Antibody Fv variants against a PIN domain nuclease from Spirochaetales

The target is a PIN domain nuclease from Spirochaetales, a member of a protein family whose enzymes typically cut RNA. The binder is an antibody Fv, made of a heavy and a light variable domain. Every structure here is a model, and every outcome is a predicted change in binding rather than a measured one.

Target sequence: MKPIYLLDTNIISEPSKPMPNKNVVNKILANIEHSCISSVVWAEILSGTKSLPEGKRKDYLFDYAINQIQKFFAILPFDDFAASVYSDMFSRLKQKGKLPAKMDLLIASTAISNNLILVTRNTRDFKDIKQVANLIIENWFEE

Starting binder sequences: VH: DVQLQESGPGLVKPSQSLSLTCTVTGYSITRKGTYNWIRQFPGNELEWMGYISNLGYKSYNPSLKSRISITRDTSKNQFFLQLNPVTTEDTATYYCARGSYRGGYRAYWGQGTLVTVSA VL: DIKMTQSPSLMSASPGEKVTMTCSASSSVYFLYWYQQKPRSSPKPWIYLINKLESGVPARFSGSGSGTSYSLTISSMEAEDAATYYCQQTQSSPYTFGAGTKLEIK

Predicted structure:
Amino acid sequence: MKPIYLLDTNIISEPSKPMPNKNVVNKILANIEHSCISSVVWAEILSGTKSLPEGKRKDYLFDYAINQIQKFFAILPFDDFAASVYSDMFSRLKQKGKLPAKMDLLIASTAISNNLILVTRNTRDFKDIKQVANLIIENWFEE
Amino acid sequence: DVQLQESGPGLVKPSQSLSLTCTVTGYSITRKGTYNWIRQFPGNELEWMGYISNLGYKSYNPSLKSRISITRDTSKNQFFLQLNPVTTEDTATYYCARGSYRGGYRAYWGQGTLVTVSA
Amino acid sequence: DIKMTQSPSLMSASPGEKVTMTCSASSSVYFLYWYQQKPRSSPKPWIYLINKLESGVPARFSGSGSGTSYSLTISSMEAEDAATYYCQQTQSSPYTFGAGTKLEIK
């Protein structure tokens, strides 16, 4: 199956929320066979869930991660090509004094190196990256 | 060719422990997926009991949480159900199953094994 | 627990008729599955994620729905389709099943 979309944490986590945004959930389900996440996003999901106190919420979120996220979405590694893309963007953004959060740069590098559309709620966090790289972004909260 | 097969005693006395084995062939249980136990009561009602994932994470039906344990032996490619103690209300056909996932991989169920709980 | 209610509990159809059965959830679900079960056999996965057919399922079957209301449809009944059909949600634990719809051939 050919992937099209790389989903950020705030997008792929939306169906696990008590009152999820209907447009986001509908878009995830419609595009489930063409969507993936980065290993960085997977790390954020697992570490966030593992840090919760023992209880029903932790159990529920672990279950969502294992039985839905891992089950239906490919988890793309941060490989040497993504690292090369990262280094180019890091250099250009550092020279402009516009370095974003490292986690965001890792996620963007994965999207660019795999020719994927990044889907995120936080489009502003990637605005400077778009000035130095061909990064296509969608916000499924607004579309 | 992936197969799941349940094995274990067909008759258990009340207050004792029920232990079942699911043997998986043609697919490693360390590969992506959830490895489930489901039972079907004599009235045909289906109940999901729990799973163990390829990462060893476990999830149990809350109605069974005090009595259920699901474990695995990856070297034998097997996973296990223990339900302790049992009552006559636990009489059912027990199935082991691997859940479906994207990319056209099939969900697989075993043939089922009838367990009768009676004195 | 999310309760799954199937309707009708029993129905009959002649060869060639269109068949529709329903599954309602007590709260919104997005991960919904259908199973076919024949006598003396284990349930067979049939439809996953509301509307996607498992491998080997005839194209006359379809699934639809959203929110709390879901349907399984057979566009043209065949004798081999006589079975009991169950829906299941995997939105949240416990992963509950409906009580089933038994479909008989007339």

Binder residues carry the prefix H: for the heavy chain or L: for the light chain, and target residues are always called target residues. Numbers simply count along each chain as shown, so they do not follow an antibody numbering scheme.

The site is built mostly from helices, with a few loop residues at its edges. It mixes greasy side chains (target Val25, Leu29, Ile32, Phe62, Ile66 and Phe72) with polar and charged ones (target Glu33, Asp63, Asn67, Gln68, Gln70 and Lys71). In the starting model, the heavy chain covers the stretch from target Asp59 to Phe73. H:Tyr51 and H:Ser59 hydrogen-bond to target Asp63, while H:Tyr57 rests on target Phe62 and Ile66. The light chain reaches the other side: L:Tyr30 sits against target Pro20, Val25 and Leu29, L:Phe31 against target Tyr64 and Gln68, and L:Leu49 against target Ile32 and Phe72. L:Lys52 forms a salt bridge with target Glu33. Each variant below is compared with the parent sequence, meaning the best design found up to that point.

The first variant combines H:S53N in CDR-H2 with L:L49E in CDR-L2. H:Ser53 makes only slight contact with target Ile66, whereas L:Leu49 lies against target Ile32 and Phe72. The variant is a far poorer predicted binder, so the parent sequence stays as it is. The model no longer places either new side chain reliably. A likely contributor is the charge of glutamate, which is poorly suited to the greasy pair that leucine touches, but the two substitutions are not separated.

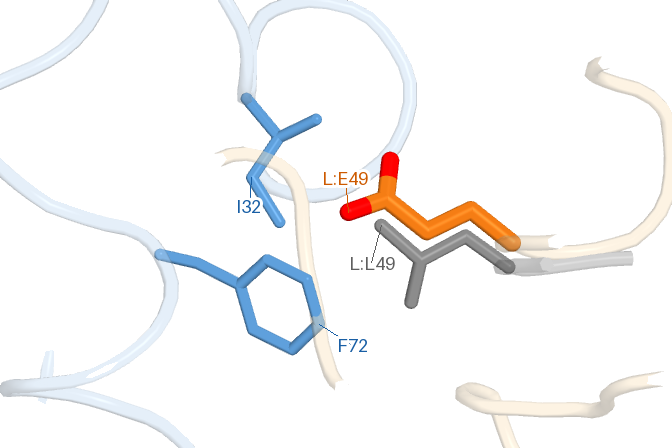
L:L49E, with the old side chain in gray, the new one in orange and target Ile32 and Phe72 in blue, laid onto the pose of the earlier design. In every panel, a dashed line is a polar contact in that particular model; the discussion ignores those that don't recur across predictions.

The next variant carries H:N54H in CDR-H2 and L:Y30I in CDR-L1. H:Asn54 has a light contact with target Gln70, and L:Tyr30 rests on target Pro20, Val25 and Leu29. Predicted binding is stronger, and both substitutions enter the parent sequence. H:His54 now lies against target Gln70, while L:Ile30 keeps target Val25 and Leu29 and touches target Pro15 in place of Pro20. L:Gln91 also gains a hydrogen bond to target Tyr60. Isoleucine is hydrophobic, like the valine and leucine it meets, which may help, though the gain belongs to the pair and cannot be divided.

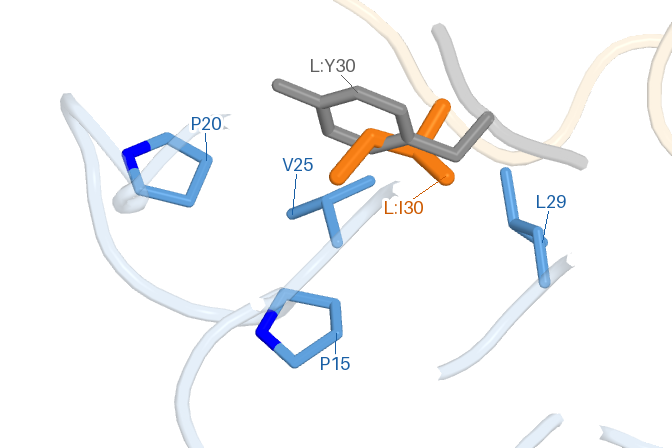
L:Y30I beside target Pro15, Pro20, Val25 and Leu29.

H:S100F in CDR-H3 is then paired with L:Y33M in CDR-L1. H:Ser100 only grazes target Lys71, and L:Tyr33 has slight contacts with target Gln68, Lys71 and Phe72. This variant ranks far worse, and the parent sequence is kept. Neither new residue has a dependable position in the model. One possible reason is size, since phenylalanine is much bulkier than serine, but the contacts do not show which substitution does the harm.

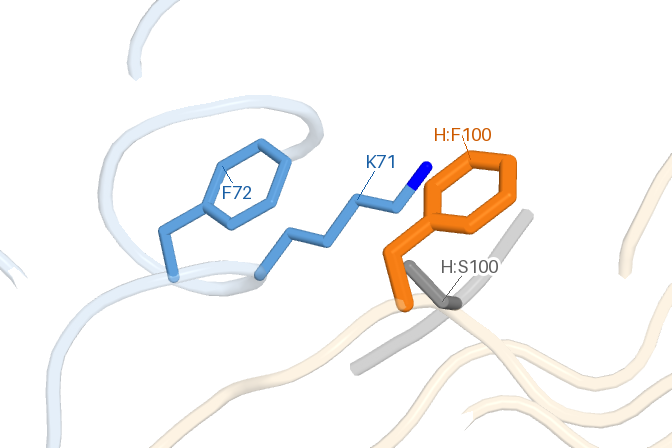
H:S100F near target Lys71 and Phe72.

The following variant joins H:Y51W in CDR-H2 to L:T90L in CDR-L3. H:Tyr51 hydrogen-bonds to target Asp63 and rests on target Ile66 and Asn67. L:Thr90 hydrogen-bonds to target Gln68 twice over, once through its backbone and once through its side chain. The pair is predicted to diminish binding, and the parent sequence does not change. H:Trp51 still lies against target Asp63 and Ile66 but has no hydrogen bond there, and L:Leu90 keeps only the backbone bond. L:Tyr95 also loses its hydrogen bond to target Asn67. The lost polar contacts probably matter, because leucine's side chain cannot hydrogen-bond at all, yet the share of each substitution is unknown.

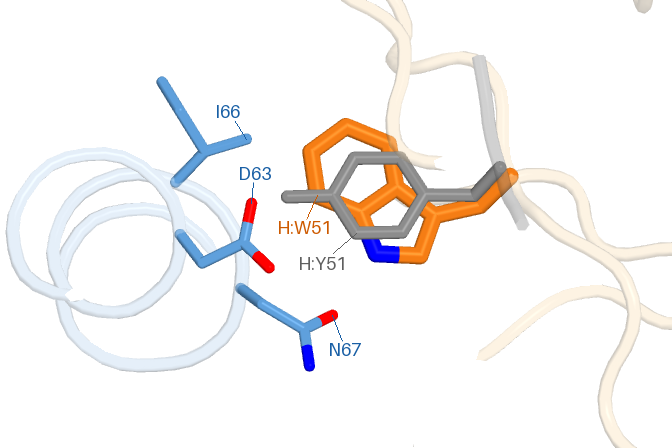
H:Y51W against target Asp63, Ile66 and Asn67.

L:Q91E in CDR-L3 is tested alone. The side chain of L:Gln91 hydrogen-bonds to the backbone of target Pro15 and to target Tyr60. The variant is far inferior by the score and is not carried forward. The model offers no trustworthy position for the glutamate. The two side chains are nearly the same size, so the likely culprit is the negative charge that replaces a neutral amide.

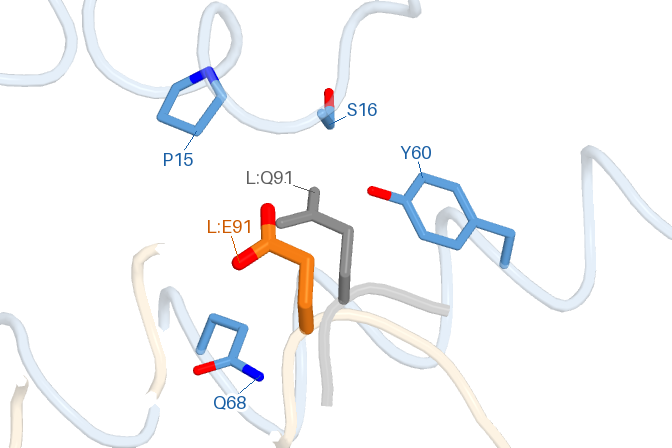
L:Q91E with target Pro15, Ser16, Tyr60 and Gln68.

Next come H:Y101Q in CDR-H3 and L:L49R in CDR-L2. H:Tyr101 lies against target Lys71, and L:Leu49 again covers target Ile32 and Phe72. Predicted binding is far weaker, leaving the parent sequence in place. Neither replacement settles into a reliable pose. As with the earlier glutamate at L:49, a charged side chain probably fits badly against target Ile32 and Phe72, but here too a second substitution is present, and the loss of the H:101 aromatic ring could also contribute.

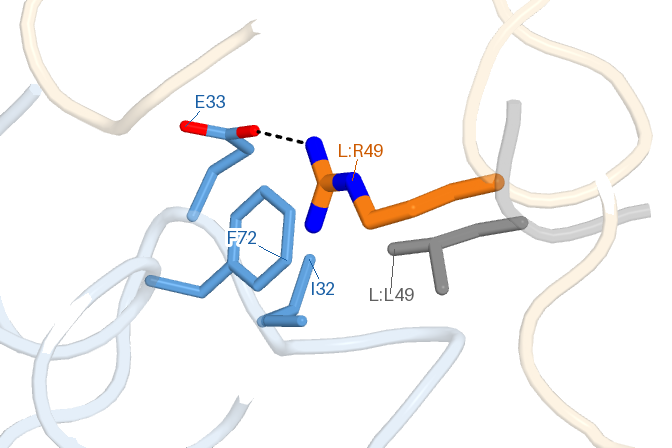
L:L49R near target Ile32, Glu33 and Phe72.

Two CDR-L3 substitutions, L:S92I and L:Y95L, make up the next variant. L:Ser92 touches target Tyr60, while L:Tyr95 hydrogen-bonds to target Asp63 and Asn67 and also rests on both. The variant ranks far worse, and the parent sequence is retained. The model gives no firm placement for either residue. Leucine cannot replace the hydrogen bonds of tyrosine, which is a plausible part of the loss, though L:S92I may share the blame.

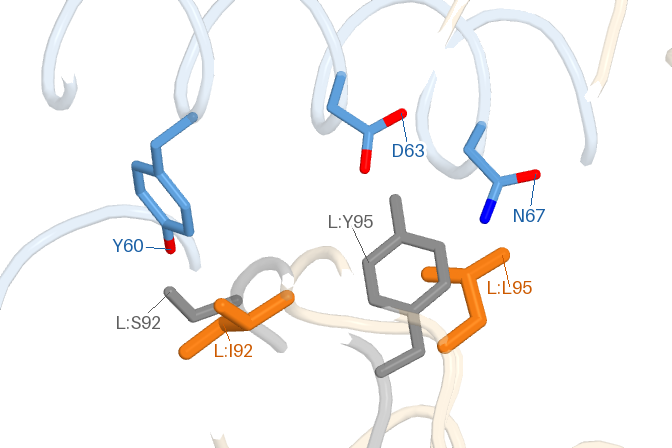
L:Y95L and L:S92I beside target Tyr60, Asp63 and Asn67.

L:F31D in CDR-L1 comes as a single substitution. L:Phe31 lies against target Pro15, Tyr64 and Gln68. The variant is a far poorer predicted binder, so L:Phe31 remains. No reliable position emerges for the aspartate. It is small and charged where phenylalanine is large and greasy, which probably costs the contact with target Pro15 and Tyr64.

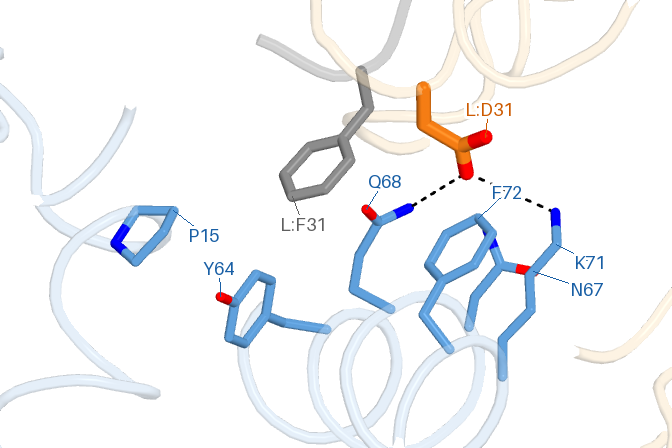
L:F31D with target Pro15, Tyr64, Asn67, Gln68, Lys71 and Phe72.

H:Y51R in CDR-H2 is now combined with L:Q91V in CDR-L3. H:Tyr51 holds its hydrogen bond to target Asp63 and its contacts with target Ile66 and Asn67, and L:Gln91 bonds to the backbone of target Pro15 and to target Tyr60. The pair is predicted to diminish binding by a large margin, and the parent sequence stands. Neither new side chain can be placed with any trust. Valine's side chain cannot form hydrogen bonds, so those of glutamine are likely missed. The effect of the arginine, which might have been expected to suit target Asp63, cannot be isolated.

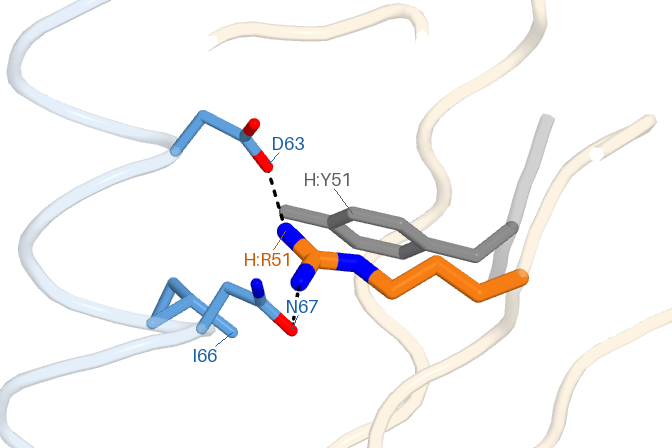
H:Y51R facing target Asp63, Ile66 and Asn67.

H:K32Y in CDR-H1 stands alone. H:Lys32 has only slight contacts with target Gln70 and Ile75. Predicted binding is about the same, and the parent sequence keeps its lysine. H:Tyr32 does lie more fully against target Gln70, but the extra contact brings no clear benefit, and the contacts do not say why.

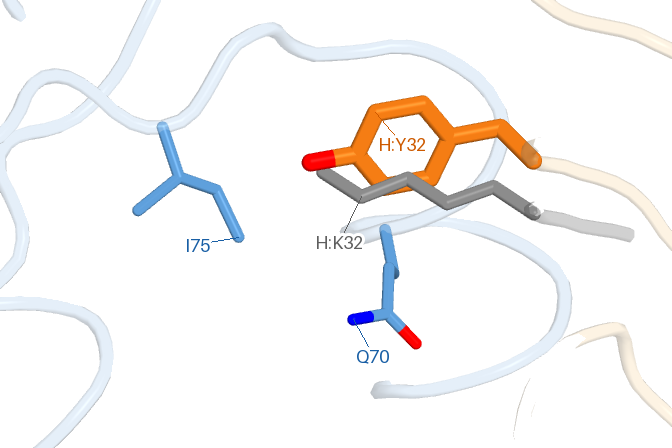
H:K32Y near target Gln70 and Ile75.

H:R102A in CDR-H3 is also a single substitution. H:Arg102 rests on target Ala74 and shares a backbone-to-backbone hydrogen bond with target Lys71. The variant is superior by the score and becomes the parent sequence. H:Ala102 itself has no lasting contact with the target, so the gains appear elsewhere. The side chain of H:Lys32 now hydrogen-bonds to the backbone of target Gln70 and also touches target Lys71, and H:Tyr101 reaches target Glu33. Removing a large positive side chain from the neighborhood of target Lys71 may ease crowding or repulsion.

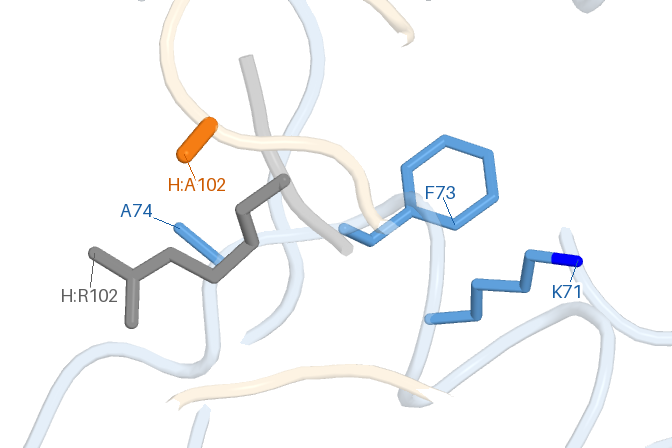
H:R102A with target Lys71, Phe73 and Ala74.

H:L55E in CDR-H2 follows. H:Leu55 makes only a light contact with target Gln70. The variant ranks better, and the glutamate joins the parent sequence. H:Glu55 forms a hydrogen bond to target Gln70. The likely reason is a match in polarity, since leucine's side chain has nothing to offer the amide of glutamine.

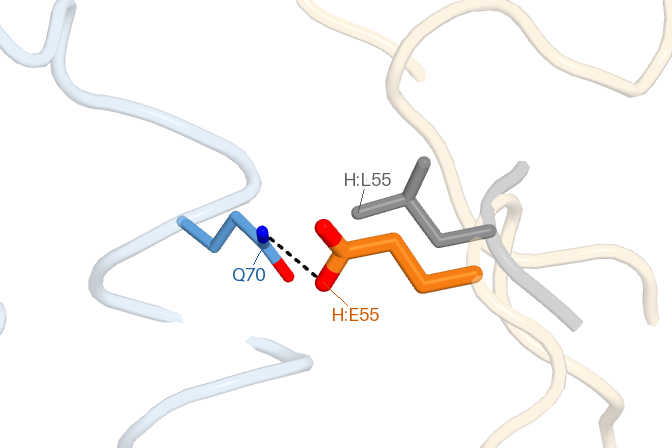
H:L55E reaching toward target Gln70.

H:T34F in CDR-H1 is next. H:Thr34 lightly touches target Ile66, Asn67 and Lys71. This substitution makes a poorer predicted binder, and the threonine is kept. H:Phe34 in fact gains fuller contact with the same three residues, while L:Lys52 loses its contact with target Ile32. More contact is not better here; the bulk of phenylalanine may disturb its surroundings, but the contacts alone do not settle it.

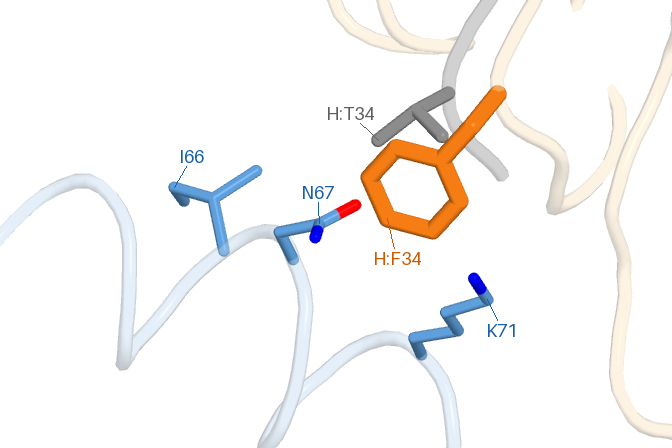
H:T34F against target Ile66, Asn67 and Lys71.

H:K58L in CDR-H2 changes a residue with no lasting contact with the target. Predicted binding is essentially unchanged, and the parent sequence keeps its lysine. H:Leu58 has no lasting contact either, which fits the flat result.

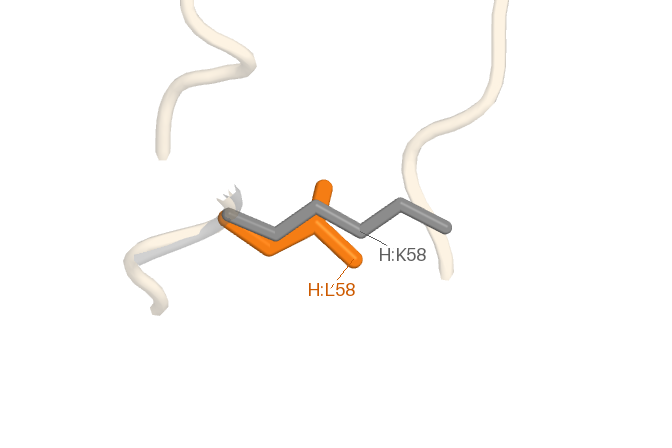
H:K58L, with no target residue close enough to be drawn.

L:F31L returns to CDR-L1, where L:Phe31 still rests on target Pro15, Tyr64 and Gln68. The variant ranks far worse and is not adopted. L:Leu31 keeps only target Gln68, and L:Gln91 loses its hydrogen bond to target Tyr60. Leucine is greasy too, but it is smaller and lacks the aromatic ring, so hydrophobic character alone is probably not enough at this position.

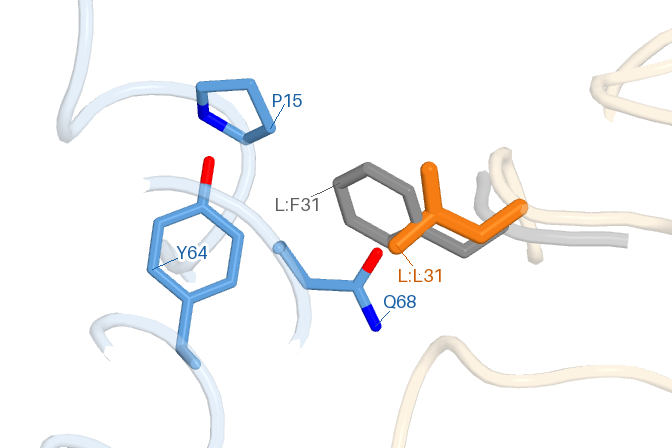
L:F31L beside target Pro15, Tyr64 and Gln68.

The best design overall is therefore the parent sequence as it stands after H:L55E. It carries H:N54H, H:L55E, H:R102A and L:Y30I, and it ranks far better than the starting binder in the predictions.

Final binder sequences: VH: DVQLQESGPGLVKPSQSLSLTCTVTGYSITRKGTYNWIRQFPGNELEWMGYISHEGYKSYNPSLKSRISITRDTSKNQFFLQLNPVTTEDTATYYCARGSYAGGYRAYWGQGTLVTVSA VL: DIKMTQSPSLMSASPGEKVTMTCSASSSVIFLYWYQQKPRSSPKPWIYLINKLESGVPARFSGSGSGTSYSLTISSMEAEDAATYYCQQTQSSPYTFGAGTKLEIK

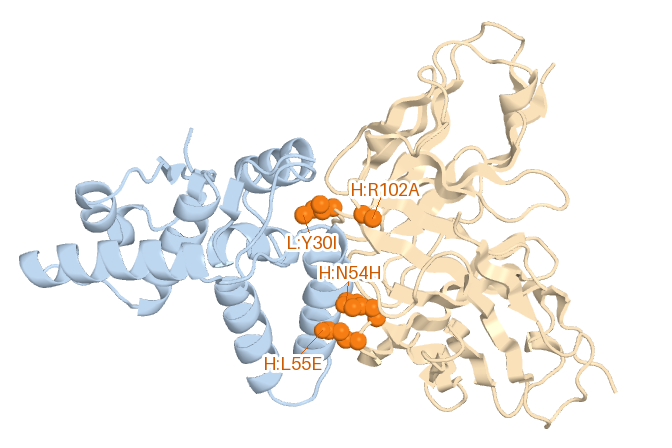
The whole final complex, with the target in pale blue, the binder in pale orange and the side chains that differ from the start as orange spheres.

What does this target want from a binder? On the light chain, the predictions favor a large aromatic at L:31, against target Pro15, Tyr64 and Gln68. Both aspartate and leucine fail there as single substitutions, which makes this one of the clearest lessons. They also favor a neutral amide at L:91, where glutamine bonds to the backbone of target Pro15 and to target Tyr60. Glutamate alone is far worse, and valine fails as part of a pair.

A greasy residue such as leucine looks right at L:49, over target Ile32 and Phe72. Both charged replacements fail, though each came with a second substitution. Isoleucine at L:30 suits target Val25 and Leu29 in the final model, with the same caution about credit. Hydrogen-bonding side chains at L:90 and L:95 appear worth keeping for target Gln68 and Asn67, although neither was tested alone.

On the heavy chain, tyrosine at H:51 bonds to target Asp63 and rests on target Ile66 and Asn67. Tryptophan and arginine both appear in losing pairs, so keeping the tyrosine is the cautious choice. Target Gln70 favors polar partners: glutamate at H:55 is a single substitution with a predicted gain, and histidine at H:54 belongs to a winning pair. At H:102, small alanine is preferred to bulky, positive arginine, perhaps because it lets H:Lys32 and H:Tyr101 make better contacts.

The main things to avoid are charge over the greasy patches, the loss of hydrogen bonds to target Pro15 and Tyr60, and extra bulk at H:34, where added contact comes with weaker predicted binding. H:58 tolerates leucine with little predicted effect, so it offers little leverage. The predictions favor matching the chemistry of each neighbor over simply adding contact.